The target was the DUF7662 domain-containing protein from Phenylobacterium sp.

Target sequence: MGKYDPLRAYLRRKRGEPVELSFDDLERILHALLPKGAQHHDWWSNDVADDAKTVQHHAWLDAGYEATLLPGERVSFRRRSPPA

Starting antibody Fv, with each chain numbered sequentially: VH: QVQLVQSGAEVKKPGSSVKVSCKASGGNFKFEYFSWVRQAPGQGLEWMGWILMVLGTTNYAQKFQGRVIITADESSNTAYMELNSLKSEDTAVYYCAKDFFVKSYGRGMTYTDLIDIWGQGTMVTVSS VL: DIVLTQTPLSLPVSLGDQASISCRSSQSLQDSDGNNALHWYLQKPGQSPKLLIYKASDRASGVPDRFSGSGSGTDFTLKISRVEAEDLGVYFCSQSFDVNNITFGAGTKLELK

All structures and outcomes described here were computational predictions of the binding interface, not measurements.

If serine stood in place of heavy Tyr33 and asparagine in place of heavy Thr110, binding was predicted to suffer relative to the starting design, the initial baseline. Tyr33, in CDR-H1, had hydrogen-bonded to the backbone of target Arg28 and lain against target His31, whereas Thr110, in CDR-H3, only grazed target Leu33. Serine was probably too short to substitute, but the candidate could not be placed reliably on the target.

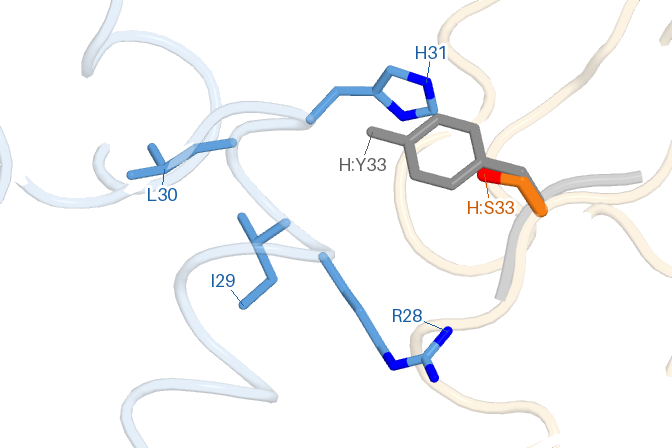
Serine in place of heavy Tyr33 near target Arg28 and His31, with the old side chain gray, the new one orange and target residues blue. These views use one predicted model apiece and draw its polar contacts as dashes; the text goes by what most predictions agree on, which may be fewer bonds.

Provided phenylalanine alone stood in place of heavy Tyr33, the antibody's hold was expected to loosen. No dependable binding orientation emerged. Because the ring remained and only the hydroxyl was removed, the hydrogen bond to the target Arg28 backbone appeared to matter.

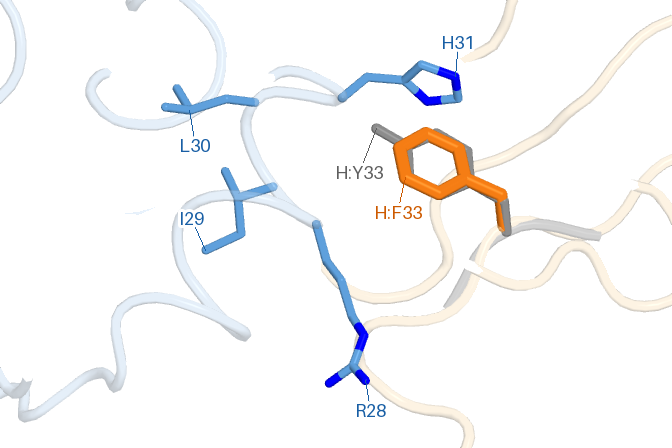
Phenylalanine in place of heavy Tyr33, overlaid on the earlier pose near target Arg28 and His31.

With tryptophan in place of heavy Tyr33 and phenylalanine in place of heavy Leu55, predicted binding fell below the baseline. Leu55, in CDR-H2, had rested on target helix residues Pro6, Ala9 and Tyr10, with a backbone hydrogen bond to Arg13. The larger rings may have crowded their sites, although the uncertain complex left this unresolved.

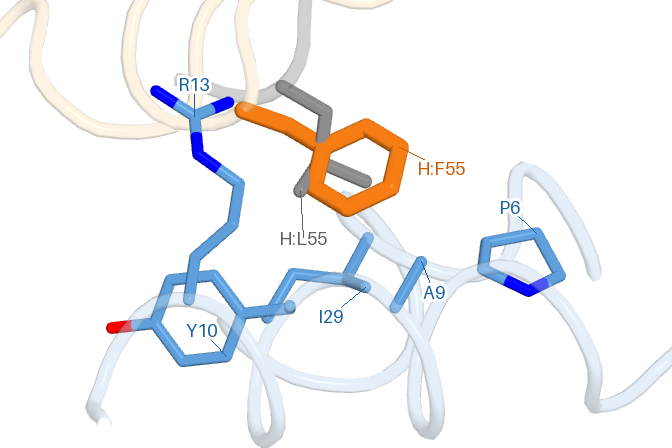
Phenylalanine in place of heavy Leu55 near target Pro6, Ala9, Tyr10 and Arg13.

For serine in place of heavy Tyr33 with glutamine in place of heavy Leu52, weaker binding was computed. The tyrosine hydroxyl was again missing, and a polar amide replaced a CDR-H2 leucine that had brushed target Arg28 and Ile29. The model settled on no trustworthy arrangement, and glutamine's share of the loss was unknown.

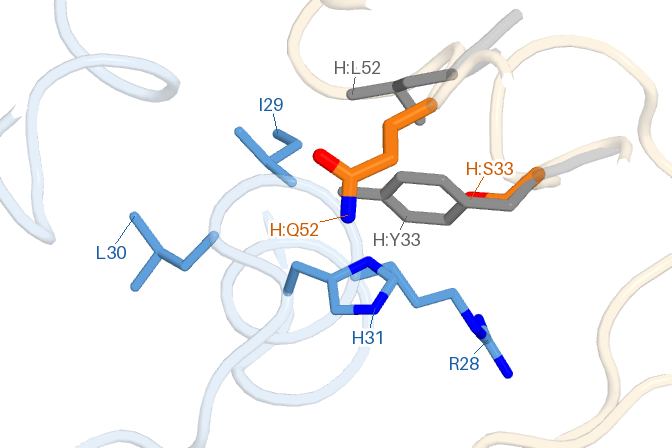
Serine in place of heavy Tyr33 and glutamine in place of heavy Leu52, overlaid on the earlier pose near target Arg28 to His31.

With valine in place of heavy Leu52 and phenylalanine in place of heavy Thr110, predicted binding went down. The original residues had only skimmed the target, Leu52 at Arg28 and Ile29, and Thr110 at Leu33. Those slight contacts did not explain the result, and the new ones could not be established.

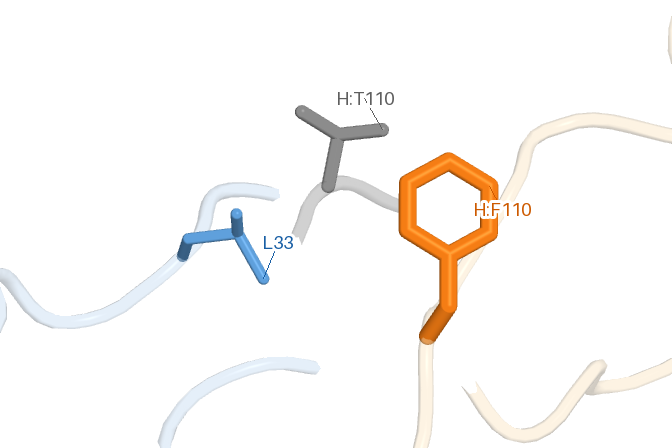
Phenylalanine in place of heavy Thr110, overlaid on the earlier pose near target Leu33.

In the candidate with valine in place of heavy Leu55 and aspartate in place of heavy Lys103, modelled binding was weaker than in the baseline. Lys103, in CDR-H3, had formed a salt bridge with target Asp24, which aspartate would probably repel. Valine offered less reach toward target Pro6, Ala9 and Tyr10. Without a credible complex, both explanations remained tentative.

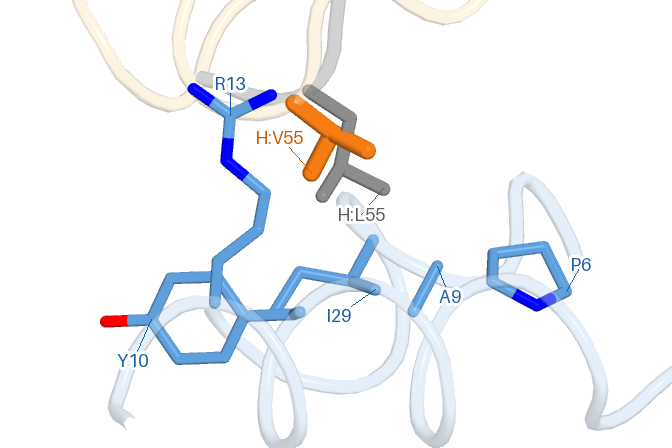
Valine in place of heavy Leu55, overlaid on the earlier pose near target Pro6, Ala9 and Tyr10.

If aspartate stood in place of heavy Tyr33 and leucine in place of light Val99, binding was expected to be compromised. Both original residues had touched target His31, Val99 doing so from CDR-L3. The binding mode was undetermined, but like every earlier replacement of Tyr33, aspartate lacked a hydroxyl held out on a ring toward the target backbone.

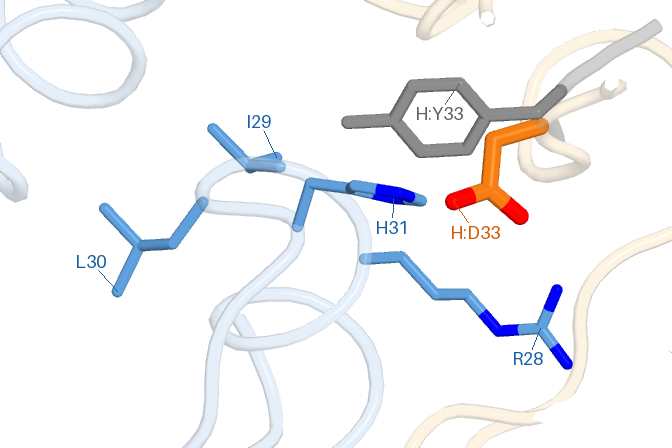
Aspartate in place of heavy Tyr33 near target Arg28 and His31.

Provided glutamate stood in place of heavy Lys30 and phenylalanine in place of heavy Met53, the hold was predicted to tighten. Lys30, in CDR-H1, had sat near the like-charged target Lys14. Glutamate formed a salt bridge there and still hydrogen-bonded to target Tyr10, though it no longer packed against it. Heavy position 53 made no lasting contact in either form. Elsewhere, heavy framework Glu74 paired with target Arg13 and heavy Tyr33 settled against target Arg28, while heavy Leu55 lost its backbone hydrogen bond. Charge reversal was the likeliest cause, although it was not tested alone. This candidate became the baseline.

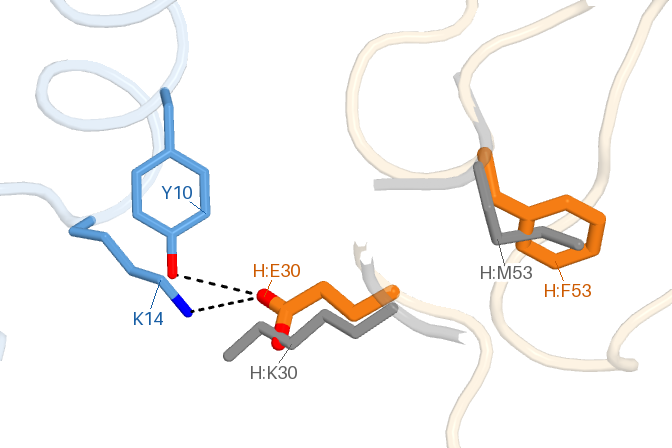
Glutamate in place of heavy Lys30 and phenylalanine in place of heavy Met53, with target Tyr10 and Lys14.

Arginine in place of heavy Phe31 put predicted binding far below the baseline. This CDR-H1 ring had nestled among target Tyr10, Leu21, Asp25, Arg28 and Ile29. No convincing complex was obtained, which suggested that this largely hydrophobic site could not accommodate a positive charge next to Arg28.

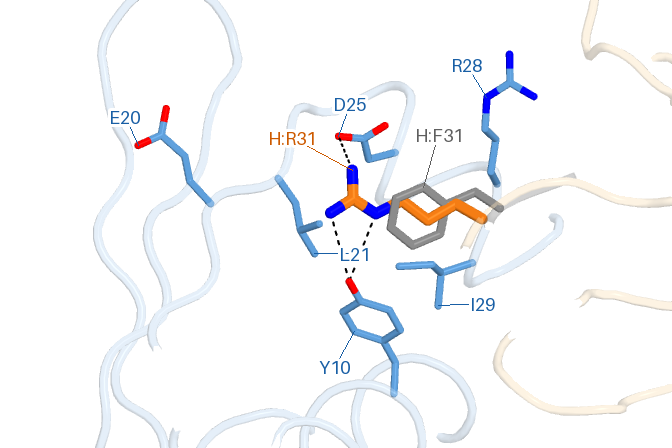
Arginine in place of heavy Phe31 among target Tyr10, Leu21, Asp25, Arg28 and Ile29.

For methionine in place of heavy Phe31 with histidine in place of heavy Trp50, the computation gave weaker binding. Methionine retained contact with target Tyr10, Asp25 and Ile29 and made a backbone hydrogen bond with Arg28, but no longer packed against Leu21 or Arg28. Histidine, in CDR-H2, hardly reached target His31, against which Trp50 had lain. Both sites seemed better filled by the original rings.

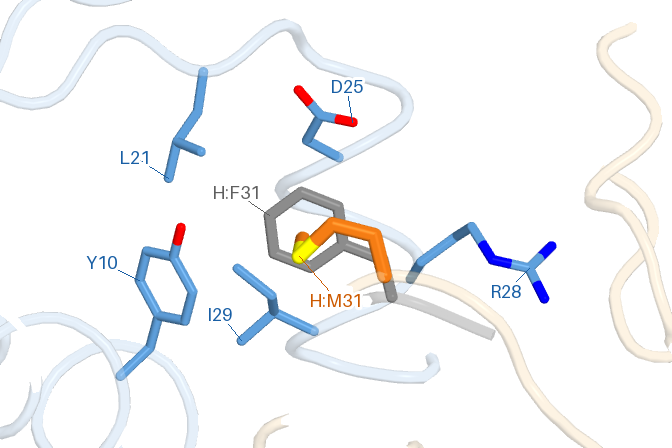
Methionine in place of heavy Phe31 among target Tyr10, Leu21, Asp25, Arg28 and Ile29.

With histidine in place of heavy Asp99 and glycine in place of heavy Met109, both in CDR-H3, predicted binding went up. Neither residue at heavy position 99 engaged the target consistently. Met109 had grazed target Glu27 and Leu33, and glycine grazed only Leu33. The contacts did not account for the gain, which may have reflected loop shape. Both replacements entered the baseline.

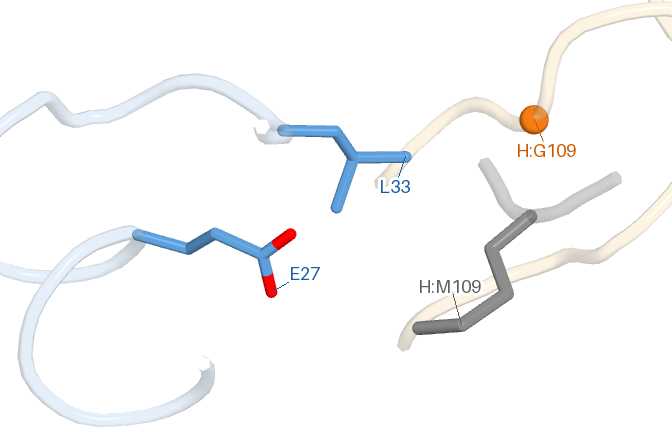
Glycine in place of heavy Met109 near target Glu27 and Leu33.

In the candidate with asparagine in place of heavy Leu52, predicted binding was much weaker than in the baseline. The faint contact with target Arg28 and Ile29 disappeared, and heavy Leu55 came away from target Pro6 and Ala9. Leucine may therefore have supported the shape of CDR-H2, consistent with the poorer candidates carrying glutamine or valine here.

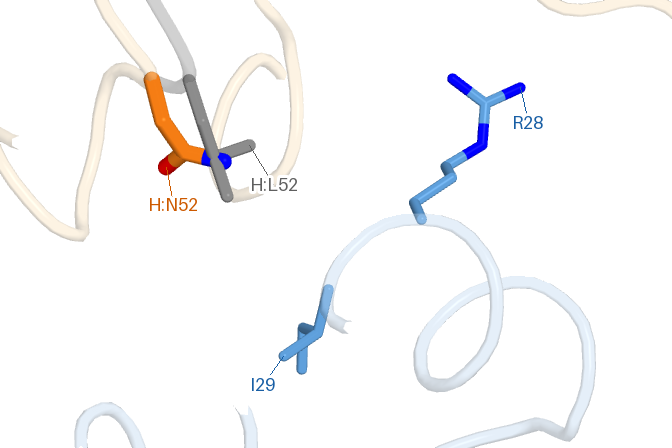
Asparagine in place of heavy Leu52 near target Arg28 and Ile29.

If leucine stood in place of heavy Ile115, binding was predicted to improve. Neither isomer made steady contact with the target, but heavy Tyr111 gained packing against target Glu27, as did heavy Asp113 against target His31. The differently branched side chain probably adjusted how CDR-H3 sat. This replacement was carried forward.

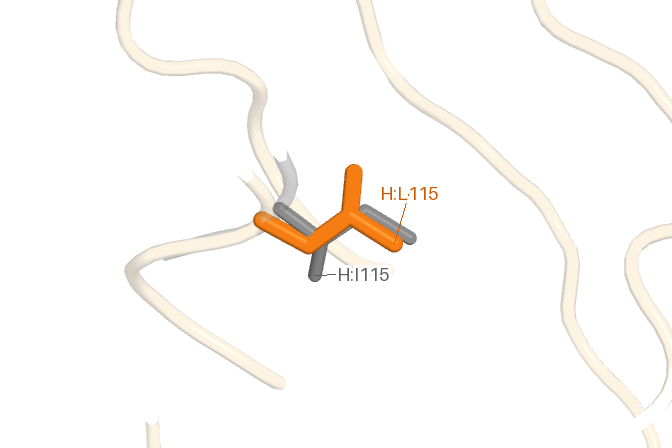
Leucine in place of heavy Ile115, with no target residue near enough to be drawn.

Provided threonine stood in place of heavy Tyr33 and alanine in place of heavy Tyr111, the hold was expected to loosen greatly. Threonine touched target His31 but lost the hydrogen bond and packing with Arg28. Tyr111 had covered target Glu27, His31, Ala32 and Leu33, whereas alanine reached only Leu33. Heavy Glu30 also lost its hydrogen bond to target Tyr10, and heavy Tyr105 left target Leu33. New contacts from heavy Leu52 and Phe101 apparently could not compensate for the missing rings.

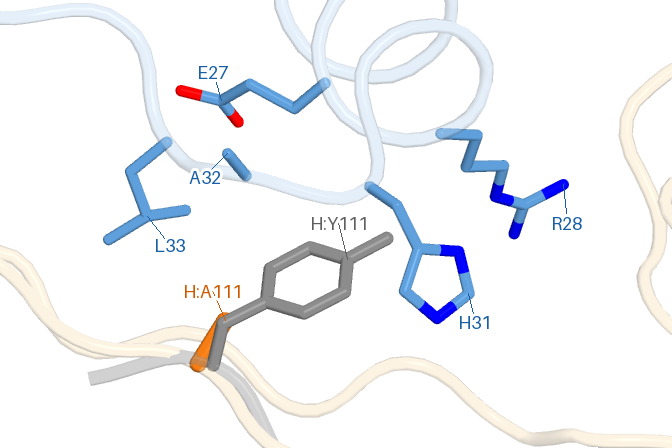
Alanine in place of heavy Tyr111 near target Glu27, His31, Ala32 and Leu33.

Glutamine in place of heavy Glu32 with tyrosine in place of light Asn100 brought predicted binding below the baseline. The CDR-H1 salt bridge to target Arg28 became a hydrogen bond, while light position 100 remained at the margin of target His31. The lost charge pairing was the more plausible cause, though it was not isolated.

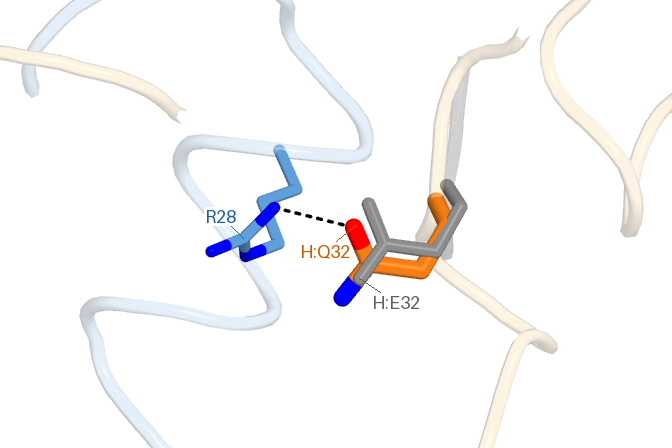
Glutamine in place of heavy Glu32 beside target Arg28.

For arginine in place of heavy Tyr111 with glycine in place of heavy Asp113, much weaker binding was computed. Arginine formed salt bridges with target Asp24 and Glu27 and kept contact with Leu33, but heavy Lys103 lost those same interactions, so arginine seemed merely to displace it. The tyrosine's packing against target His31 and Ala32 vanished, as did the hydrogen bond and packing between Asp113 and target His31.

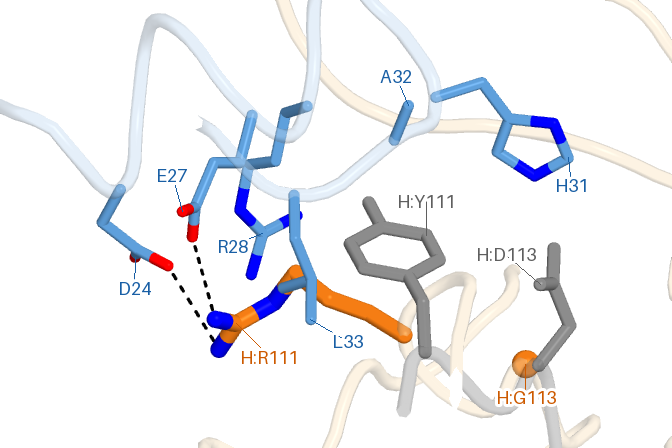
Arginine in place of heavy Tyr111 and glycine in place of heavy Asp113 near target Asp24, Glu27, His31 and Leu33.

The best design carried heavy Glu30, Phe53, His99, Gly109 and Leu115 with an unchanged light chain. Its interface was modelled with confidence, and its predicted binding was far better than at the start.

Final sequence: VH: QVQLVQSGAEVKKPGSSVKVSCKASGGNFEFEYFSWVRQAPGQGLEWMGWILFVLGTTNYAQKFQGRVIITADESSNTAYMELNSLKSEDTAVYYCAKHFFVKSYGRGGTYTDLLDIWGQGTMVTVSS VL: DIVLTQTPLSLPVSLGDQASISCRSSQSLQDSDGNNALHWYLQKPGQSPKLLIYKASDRASGVPDRFSGSGSGTDFTLKISRVEAEDLGVYFCSQSFDVNNITFGAGTKLELK

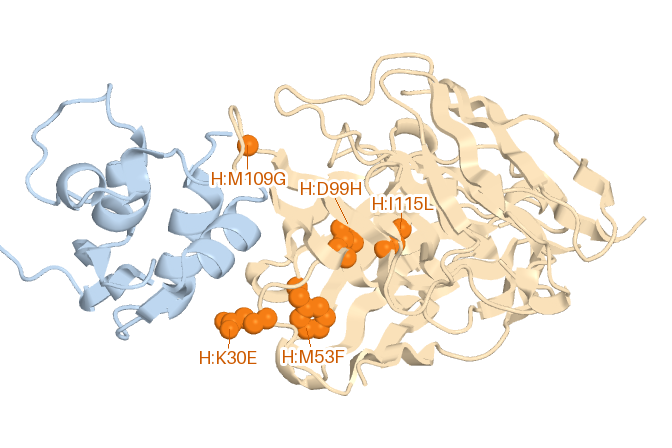
The final complex, with the target pale blue, the antibody pale orange and side chains differing from the start as orange spheres.

Overall, the predictions favored an aromatic ring at heavy position 31, in the target site lined by Tyr10, Leu21 and Ile29, and tyrosine at heavy position 33 to reach the target Arg28 backbone. Target His31 was best surrounded by heavy Tyr33, Trp50, Phe101, Tyr111 and Asp113 and light Val99. Heavy Val54 and Leu55 supplied aliphatic cover for the target helix around Tyr10. The preferred charges were complementary: heavy Glu30, Glu32 and Glu74 faced target Lys14, Arg28 and Arg13, respectively, and heavy Lys103 faced target Asp24 and Glu27 alongside a hydrogen bond from heavy Tyr105. Leucines at heavy positions 52 and 115 were favored despite little direct contact, probably for loop support. The predictions argued against removing the heavy Tyr33 hydroxyl, burying a positive charge at heavy position 31, shrinking the interface rings, facing like charges, or adding a salt bridge at the expense of an existing one.